# Shaping a minibinder against a Conyzicola peroxiredoxin

This site on a thioredoxin-dependent peroxiredoxin from Conyzicola posed a problem of mixed chemistry. Exposed aromatic and aliphatic side chains lay among acids, bases and loop backbone, so a binder had to cover the greasy parts without stranding the polar ones.

Target sequence: MLTAGTAAPAFTLTDSAGRAVSLADFAGEWLVFWWYPEANSSGCSLQAAALDRAYDELGAAGVRIVGASFNSAGENGEFSEDAALRYPLLSDPERVAGTAYEVVREPGAPFEKKPFRYTYLIDPDGVIAHAEDANELPLGTYGEHMLEVVAAVRADRV

Starting binder, 81 residues: QDYRNMTEEEVKKFLEDVAENMPESFQKKLAELLKAEDKDAEELEKLGQELIAEAKKAVEEGKLKPEDYKLFVAIINEYFF

All structures and outcomes were computed rather than measured, with each swap's effect inferred from a predicted interface.

In the starting model, the binder's fourth helix lay along the target's N135–L139 loop and reached the target's R105 and F111. Its third helix met target L46 and P138, and its N-terminal loop approached target F116, Y118 and D133. Each variant was built on the best design so far and compared with it. Swapped residues always belong to the binder.

## V73K + A74K

In helix 4, V73 packed on target E136, L137 and P138, while A74 touched E136 and made a backbone-to-backbone hydrogen bond with target N135. The variant was predicted to be a far weaker binder, with no reliable pose. Despite the nearby acid, long charged side chains probably fitted poorly where the helix lay so close to the loop.

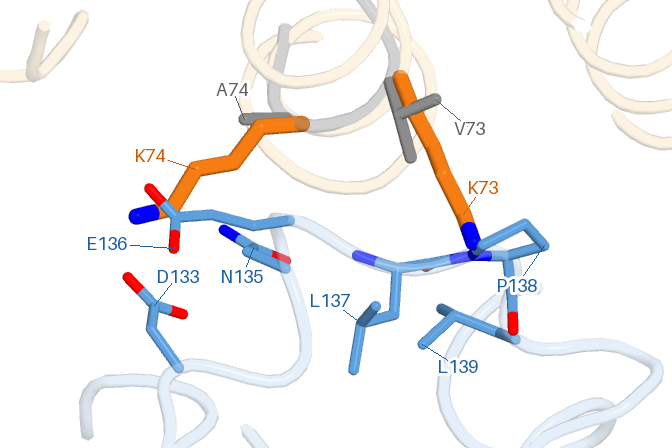
V73K + A74K laid onto the earlier pose beside target N135–P138, with old side chains gray, new ones orange and target residues blue. In every panel, a dashed line is a polar contact in that particular model; only those that persist from model to model count as bonds in the text.

## D38N + F81Q

D38, in a loop, had no persistent target contact, and the terminal F81 rested on target G43 and L46. The computed verdict was an improved binder, and both swaps were carried forward. N38 stayed clear, while Q81 only grazed target S41, S42, G43 and L46. Shedding an acid or making the terminus more polar may have helped, but the contacts did not explain the gain.

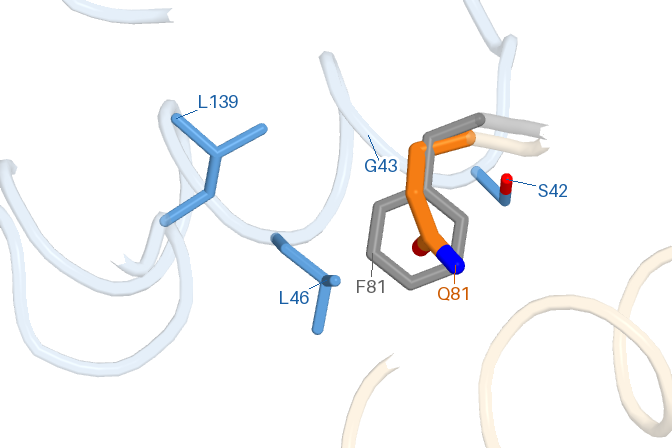
F81Q beside target S42, G43 and L46.

## E45Y + A74N

E45, in helix 3, packed on target S42 and L46, and A74 sat against target N135 and E136. Together the swaps sharply weakened predicted binding, leaving the placement uncertain. Asparagine may have crowded the backbone contact at 74, though the bulky tyrosine could also have been responsible.

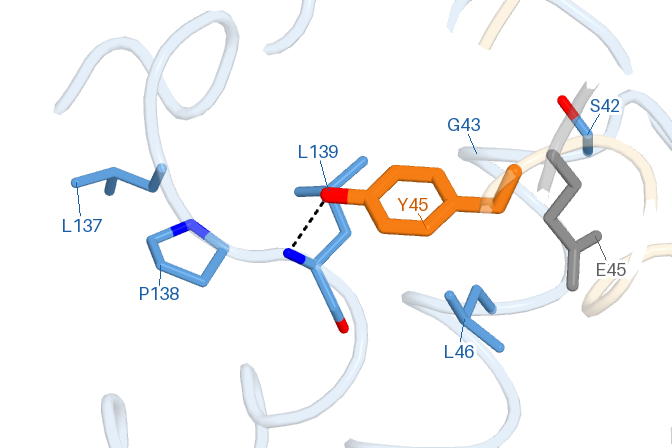
E45Y near target S42, G43 and L46.

## Y3I + A74H + E78Y + F80T

Y3 hydrogen-bonded to target D133 and N135, and A74 also met N135. E78, in helix 4, formed a salt bridge with target R105, packed on F111 and hydrogen-bonded to N135. F80 brushed target S42. Predicted binding fell steeply, and no convincing complex formed. Several partners of N135 had changed at once, so no single swap could be blamed.

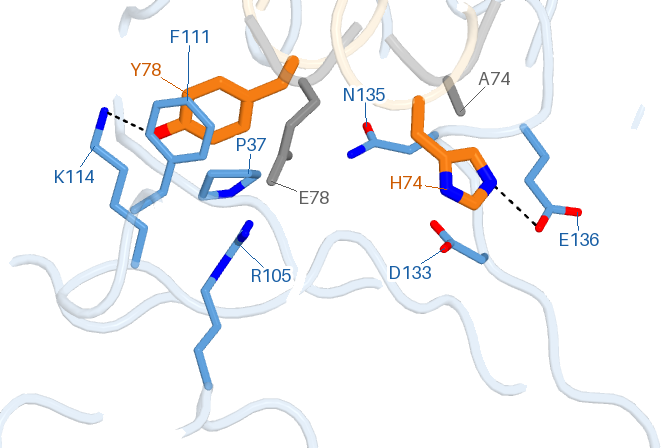
E78Y and A74H near target R105, F111 and N135.

## R4Y

R4, in the N-terminal loop, packed on target F116 and hydrogen-bonded to Y118. With tyrosine there, the binder was expected to be a much looser partner. Y4 kept the F116 contact but lost the bond to Y118, suggesting that arginine's reach and hydrogen-bonding tip mattered beyond simple packing.

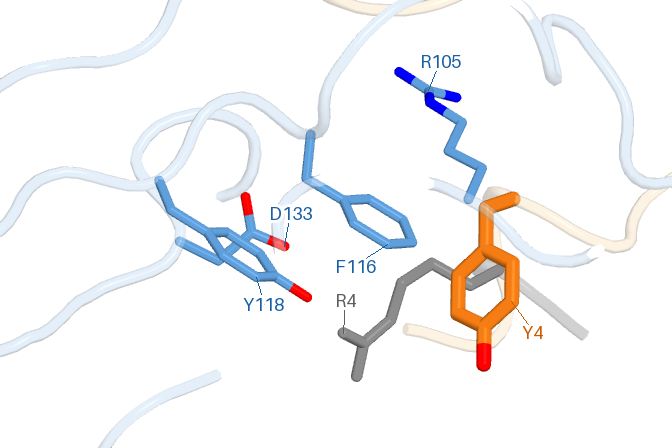
R4Y beside target F116 and Y118.

## E78R

This swap reversed the charge that paired with target R105, at a position also touching target F111 and N135. It made a far weaker binder in the prediction. R78 put a positive charge close to R105, and repulsion was the likely cost. A new backbone hydrogen bond from binder F80 to target S42 did not compensate.

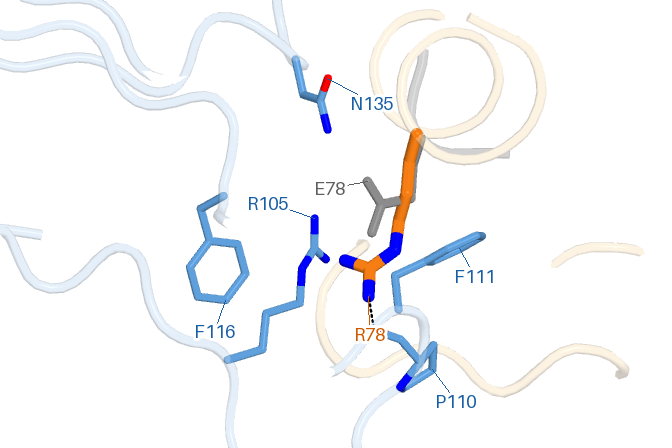
E78R near target R105, F111 and N135.

## L44A + V73A + A74G + E78M

L44, in helix 3, made no lasting target contact. V73 and A74 lay along target N135–L137, and E78 paired with target R105. The modelled result was a badly impaired binder without a dependable pose. Trimming several side chains may have removed too much packing, both against the target and within the binder.

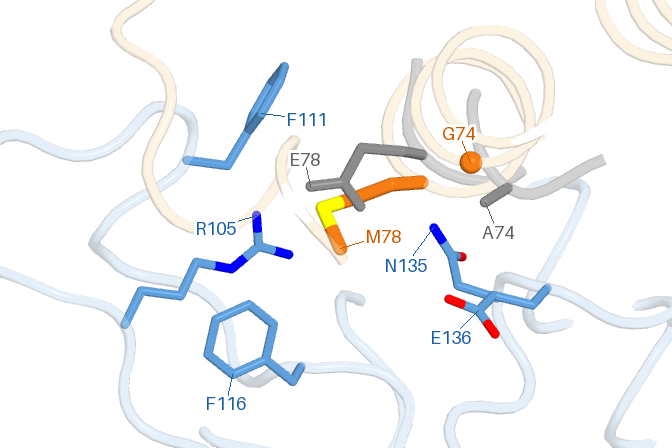
E78M and A74G near target R105, F111, N135 and E136.

## K70L + A74G + E78Y + Y79D

All of these lay in helix 4. K70 formed a salt bridge with target E136, A74 met target N135, E78 paired with target R105, and Y79 packed on target F111. The combination greatly weakened predicted binding, and the binder found no settled position. Losing the E136 pairing while placing an acid beside F111 was a plausible cause, though neither was tested alone.

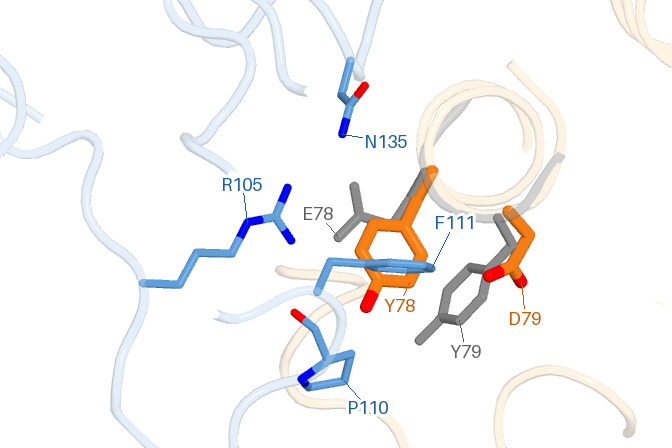
E78Y and Y79D laid onto the earlier pose near target R105 and F111.

## E78D

Here the acid facing target R105, F111 and N135 was shortened by one methylene. Computed binding dropped a long way. Yet D78 kept all those interactions, and others appeared: binder A41 packed on target S42, while binder N77 and Q81 made backbone hydrogen bonds with target R117 and S41, respectively. The contacts did not account for the loss. Aspartate's poorer helix propensity or shorter nonpolar stem might have.

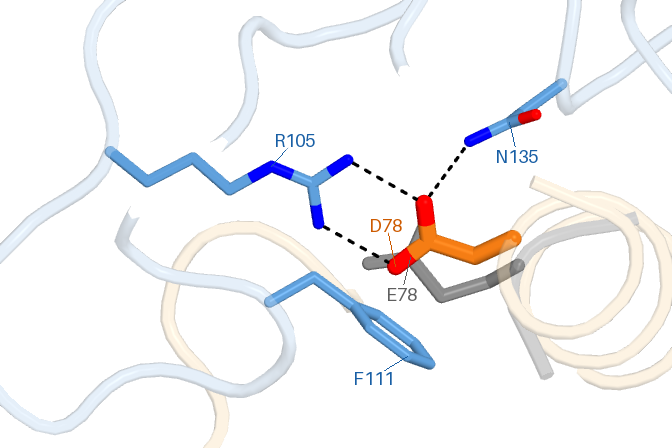
E78D beside target R105, F111 and N135.

## Y69V + N77H + E78D + Y79L

In helix 4, Y69 skimmed target P138. N77 hydrogen-bonded to the backbone of target N135 and L137 and packed on L139, while E78 and Y79 shared target F111. The target was predicted to find this a much looser partner, with no trustworthy pose. E78D had already been costly alone, and histidine probably could not reproduce the way asparagine's amide gripped the backbone.

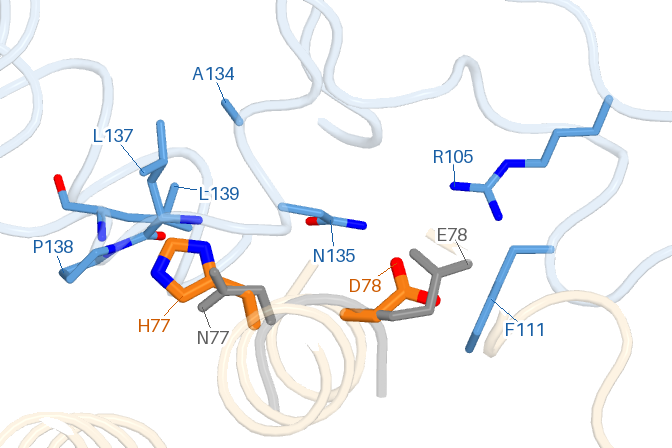
N77H and E78D laid onto the earlier pose near target R105, N135 and L137.

## E45D + Q49F + V73L + F80I

E45 and Q49, in helix 3, both packed on target L46, with E45 also touching S42. V73 lay on target E136 and L137, and F80 grazed target S42. The variant was a weaker binder in the model. D45 hydrogen-bonded to S42 but left L46, which F49 still touched. L73 shifted to L137 and P138, and I80 met target G43. Binder Q81 gained contacts with target S41, C44 and F111. These additions apparently did not offset the altered fit at 45 or 73.

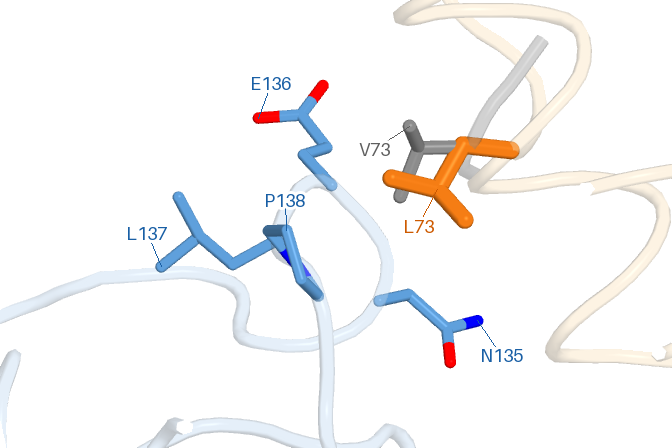
V73L against target E136, L137 and P138.

## R4I

R4, which touched target F116 and bonded to Y118, became a short, branched hydrocarbon. The predicted verdict was severe impairment, with no well-defined pose. Isoleucine could not hydrogen-bond to Y118, which, together with R4Y, suggested that hydrophobic bulk was no substitute for arginine here.

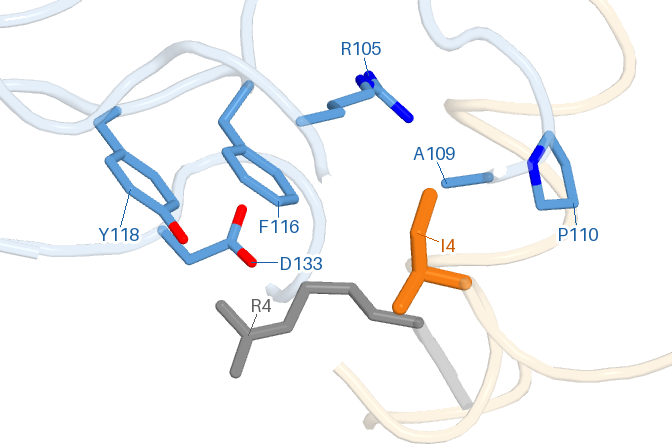
R4I near target F116 and Y118.

## Q49M + Y79F

Q49 packed on target L46 and Y79 on target F111. The swaps left predicted binding about where it was, and were not kept. M49 and F79 preserved those contacts, and binder Q81 gained a hydrogen bond to the backbone of target G43. Neither the amide at 49 nor the hydroxyl at 79 seemed essential.

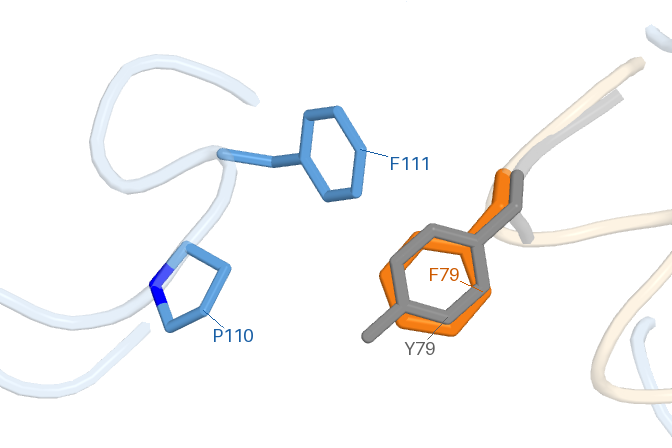
Y79F beside target P110 and F111.

## A74L + E78Y

A74 sat tight against target N135 and E136, while E78 reached target R105, F111 and N135. Modelled binding went down sharply, and no credible pose remained. As with the other large residues tried at 74, leucine may have pushed the helix off the loop, although the tyrosine's share was unknown.

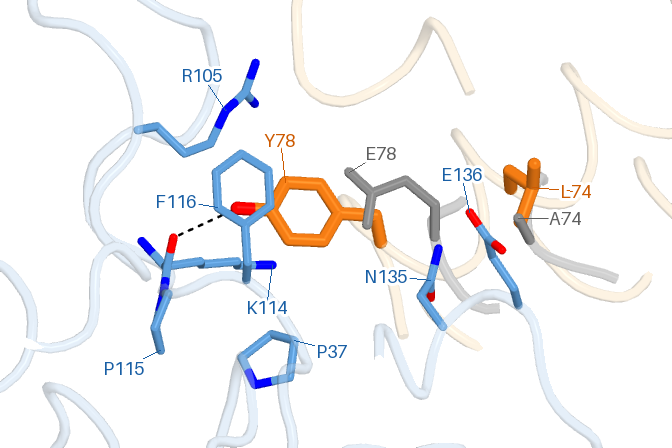
E78Y and A74L near target R105, N135 and E136.

## Y3W + R4E + E45D + E78K

Y3 and R4 held target D133, N135, F116 and Y118, E45 touched target S42 and L46, and E78 paired with target R105. This binder was expected to be a far looser partner and could not be placed with confidence. The charge reversals probably hurt, removing the arginine at 4 and setting a lysine opposite R105.

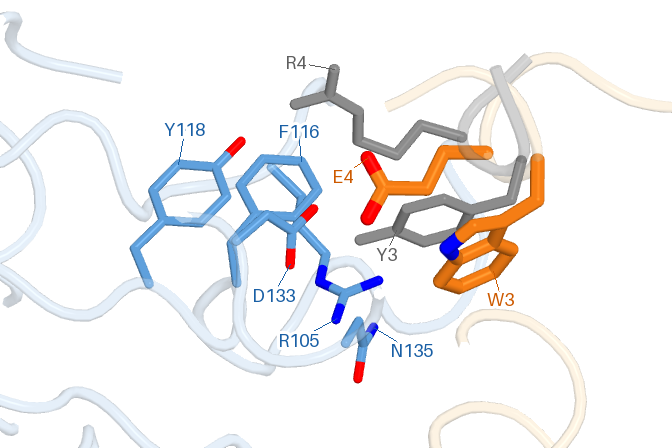
Y3W and R4E laid onto the earlier pose near target F116, Y118 and D133.

## Y3G + K70P

Y3 packed on and hydrogen-bonded to target D133 and N135, and K70 formed the salt bridge to target E136. The pair gave a much weaker predicted binder with no clear docking position. Glycine removed the side chain altogether, while proline removed the charge and may have distorted helix 4. Either could have sufficed.

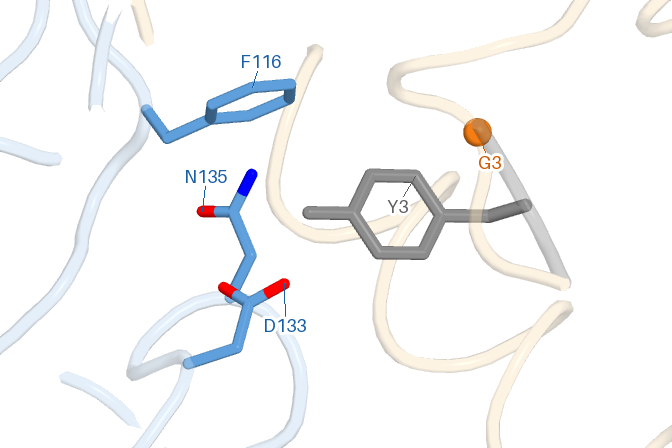
Y3G near target D133 and N135.

## E45L

E45 packed on target S42 and L46 without a charged partner. The prediction was an improved binder, and the swap joined the best design so far. L45 packed on S42, with no added contact to explain the gain. Leucine suits a helix, and it probably spared the cost of holding a carboxylate against an uncharged patch.

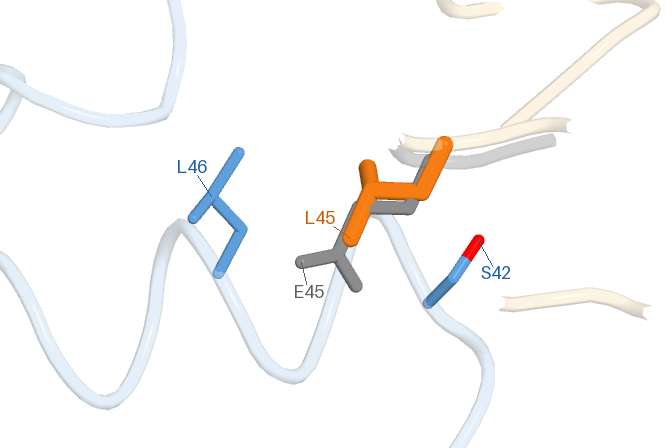
E45L beside target S42 and L46.

## V73A + Q81N

V73 packed on target E136 and L137, and Q81 by now made a backbone hydrogen bond to target S42. Shortening both weakened computed binding greatly. A73 retained only E136, and N81 just skimmed target G43, R117 and L139. Binder Q49 gained a bond to the backbone of target L139, but binder Y3 lost its packing on D133 and N135, and binder K70 lost its salt bridge. Valine may have helped seat the whole helix, though the swaps were not separated.

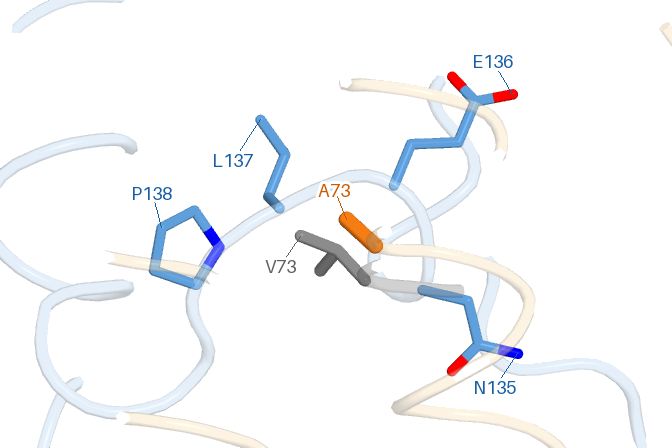
V73A beside target E136 and L137.

## N5R + V11G + A74G + E78L

N5, in the N-terminal loop, and V11, in helix 1, had no sustained target contact. A74 lay against target N135 and E136, and E78 engaged target R105, F111 and N135. Predicted binding went up, and all four swaps were kept.

R5 and G11 remained off the interface. G74 kept a backbone hydrogen bond to N135, and L78 packed on F111 with no salt bridge. Binder Y3 gained packing on target E136 but lost its bond to N135, and binder Y79 left F111. Binder F80 made a backbone hydrogen bond to target R117, and binder Q81 packed on target P37.

The salt bridge at 78 was therefore dispensable in this setting, perhaps because leucine covered F111 well. No swap could be credited alone, and A74G had also appeared in variants that fared badly.

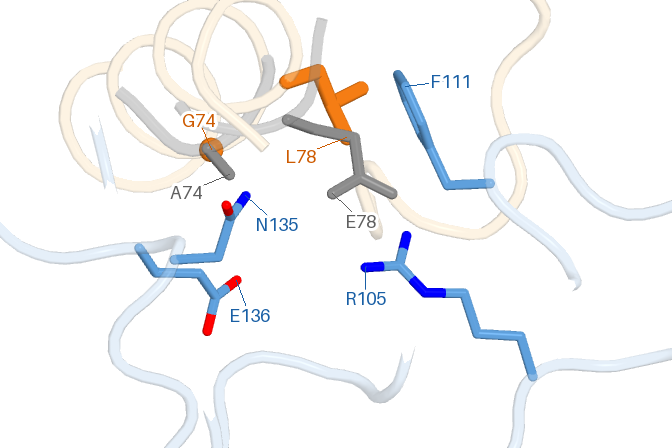
E78L and A74G near target R105, F111, N135 and E136.

## What this target wants

The best design overall carried N5R + V11G + D38N + E45L + A74G + E78L + F81Q. It was predicted to bind far better than the start, with a confidently modelled interface.

Final sequence: QDYRRMTEEEGKKFLEDVAENMPESFQKKLAELLKAENKDAEELLKLGQELIAEAKKAVEEGKLKPEDYKLFVGIINLYFQ

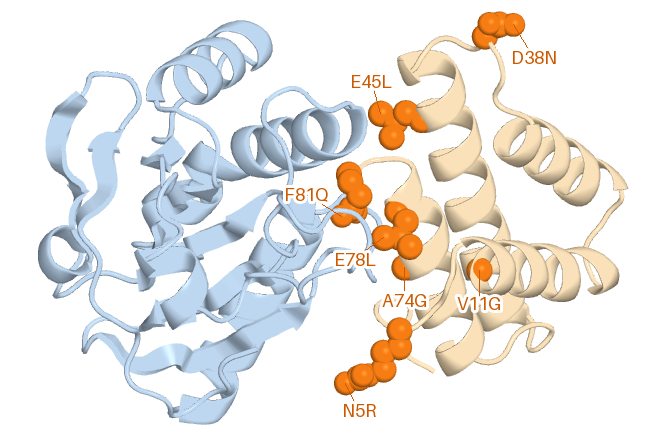
The whole final complex, with the target pale blue, the binder pale orange and side chains that differ from the start as orange spheres.

The predictions favored a helix seated closely on the target's N135–L139 loop. On the binder, that meant valine at 73 against L137, alanine or glycine at 74, asparagine at 77 bonding to the loop backbone, and lysine at 70 pairing with E136. At the N-terminus, they favored arginine at 4 for target F116 and Y118, alongside tyrosine at 3 for target D133. Of these positions, only 4 was tested alone.

Binder L45, Q49 and I52 covered the target's S42, L46 and P138, with leucine preferred to glutamate at 45. At 78, glutamate served, and so did leucine against target F111 in the final combination. There, binder Q81 hydrogen-bonded to target R105 and N135, the polar partners E78 had once held, and also reached target S41, P37 and F111.

The predictions argued against bulk at 74, a positive charge or aspartate at 78, and replacing the arginine at 4. They also gave little reason to chase extra contacts, since several variants gained some and were still expected to bind less well.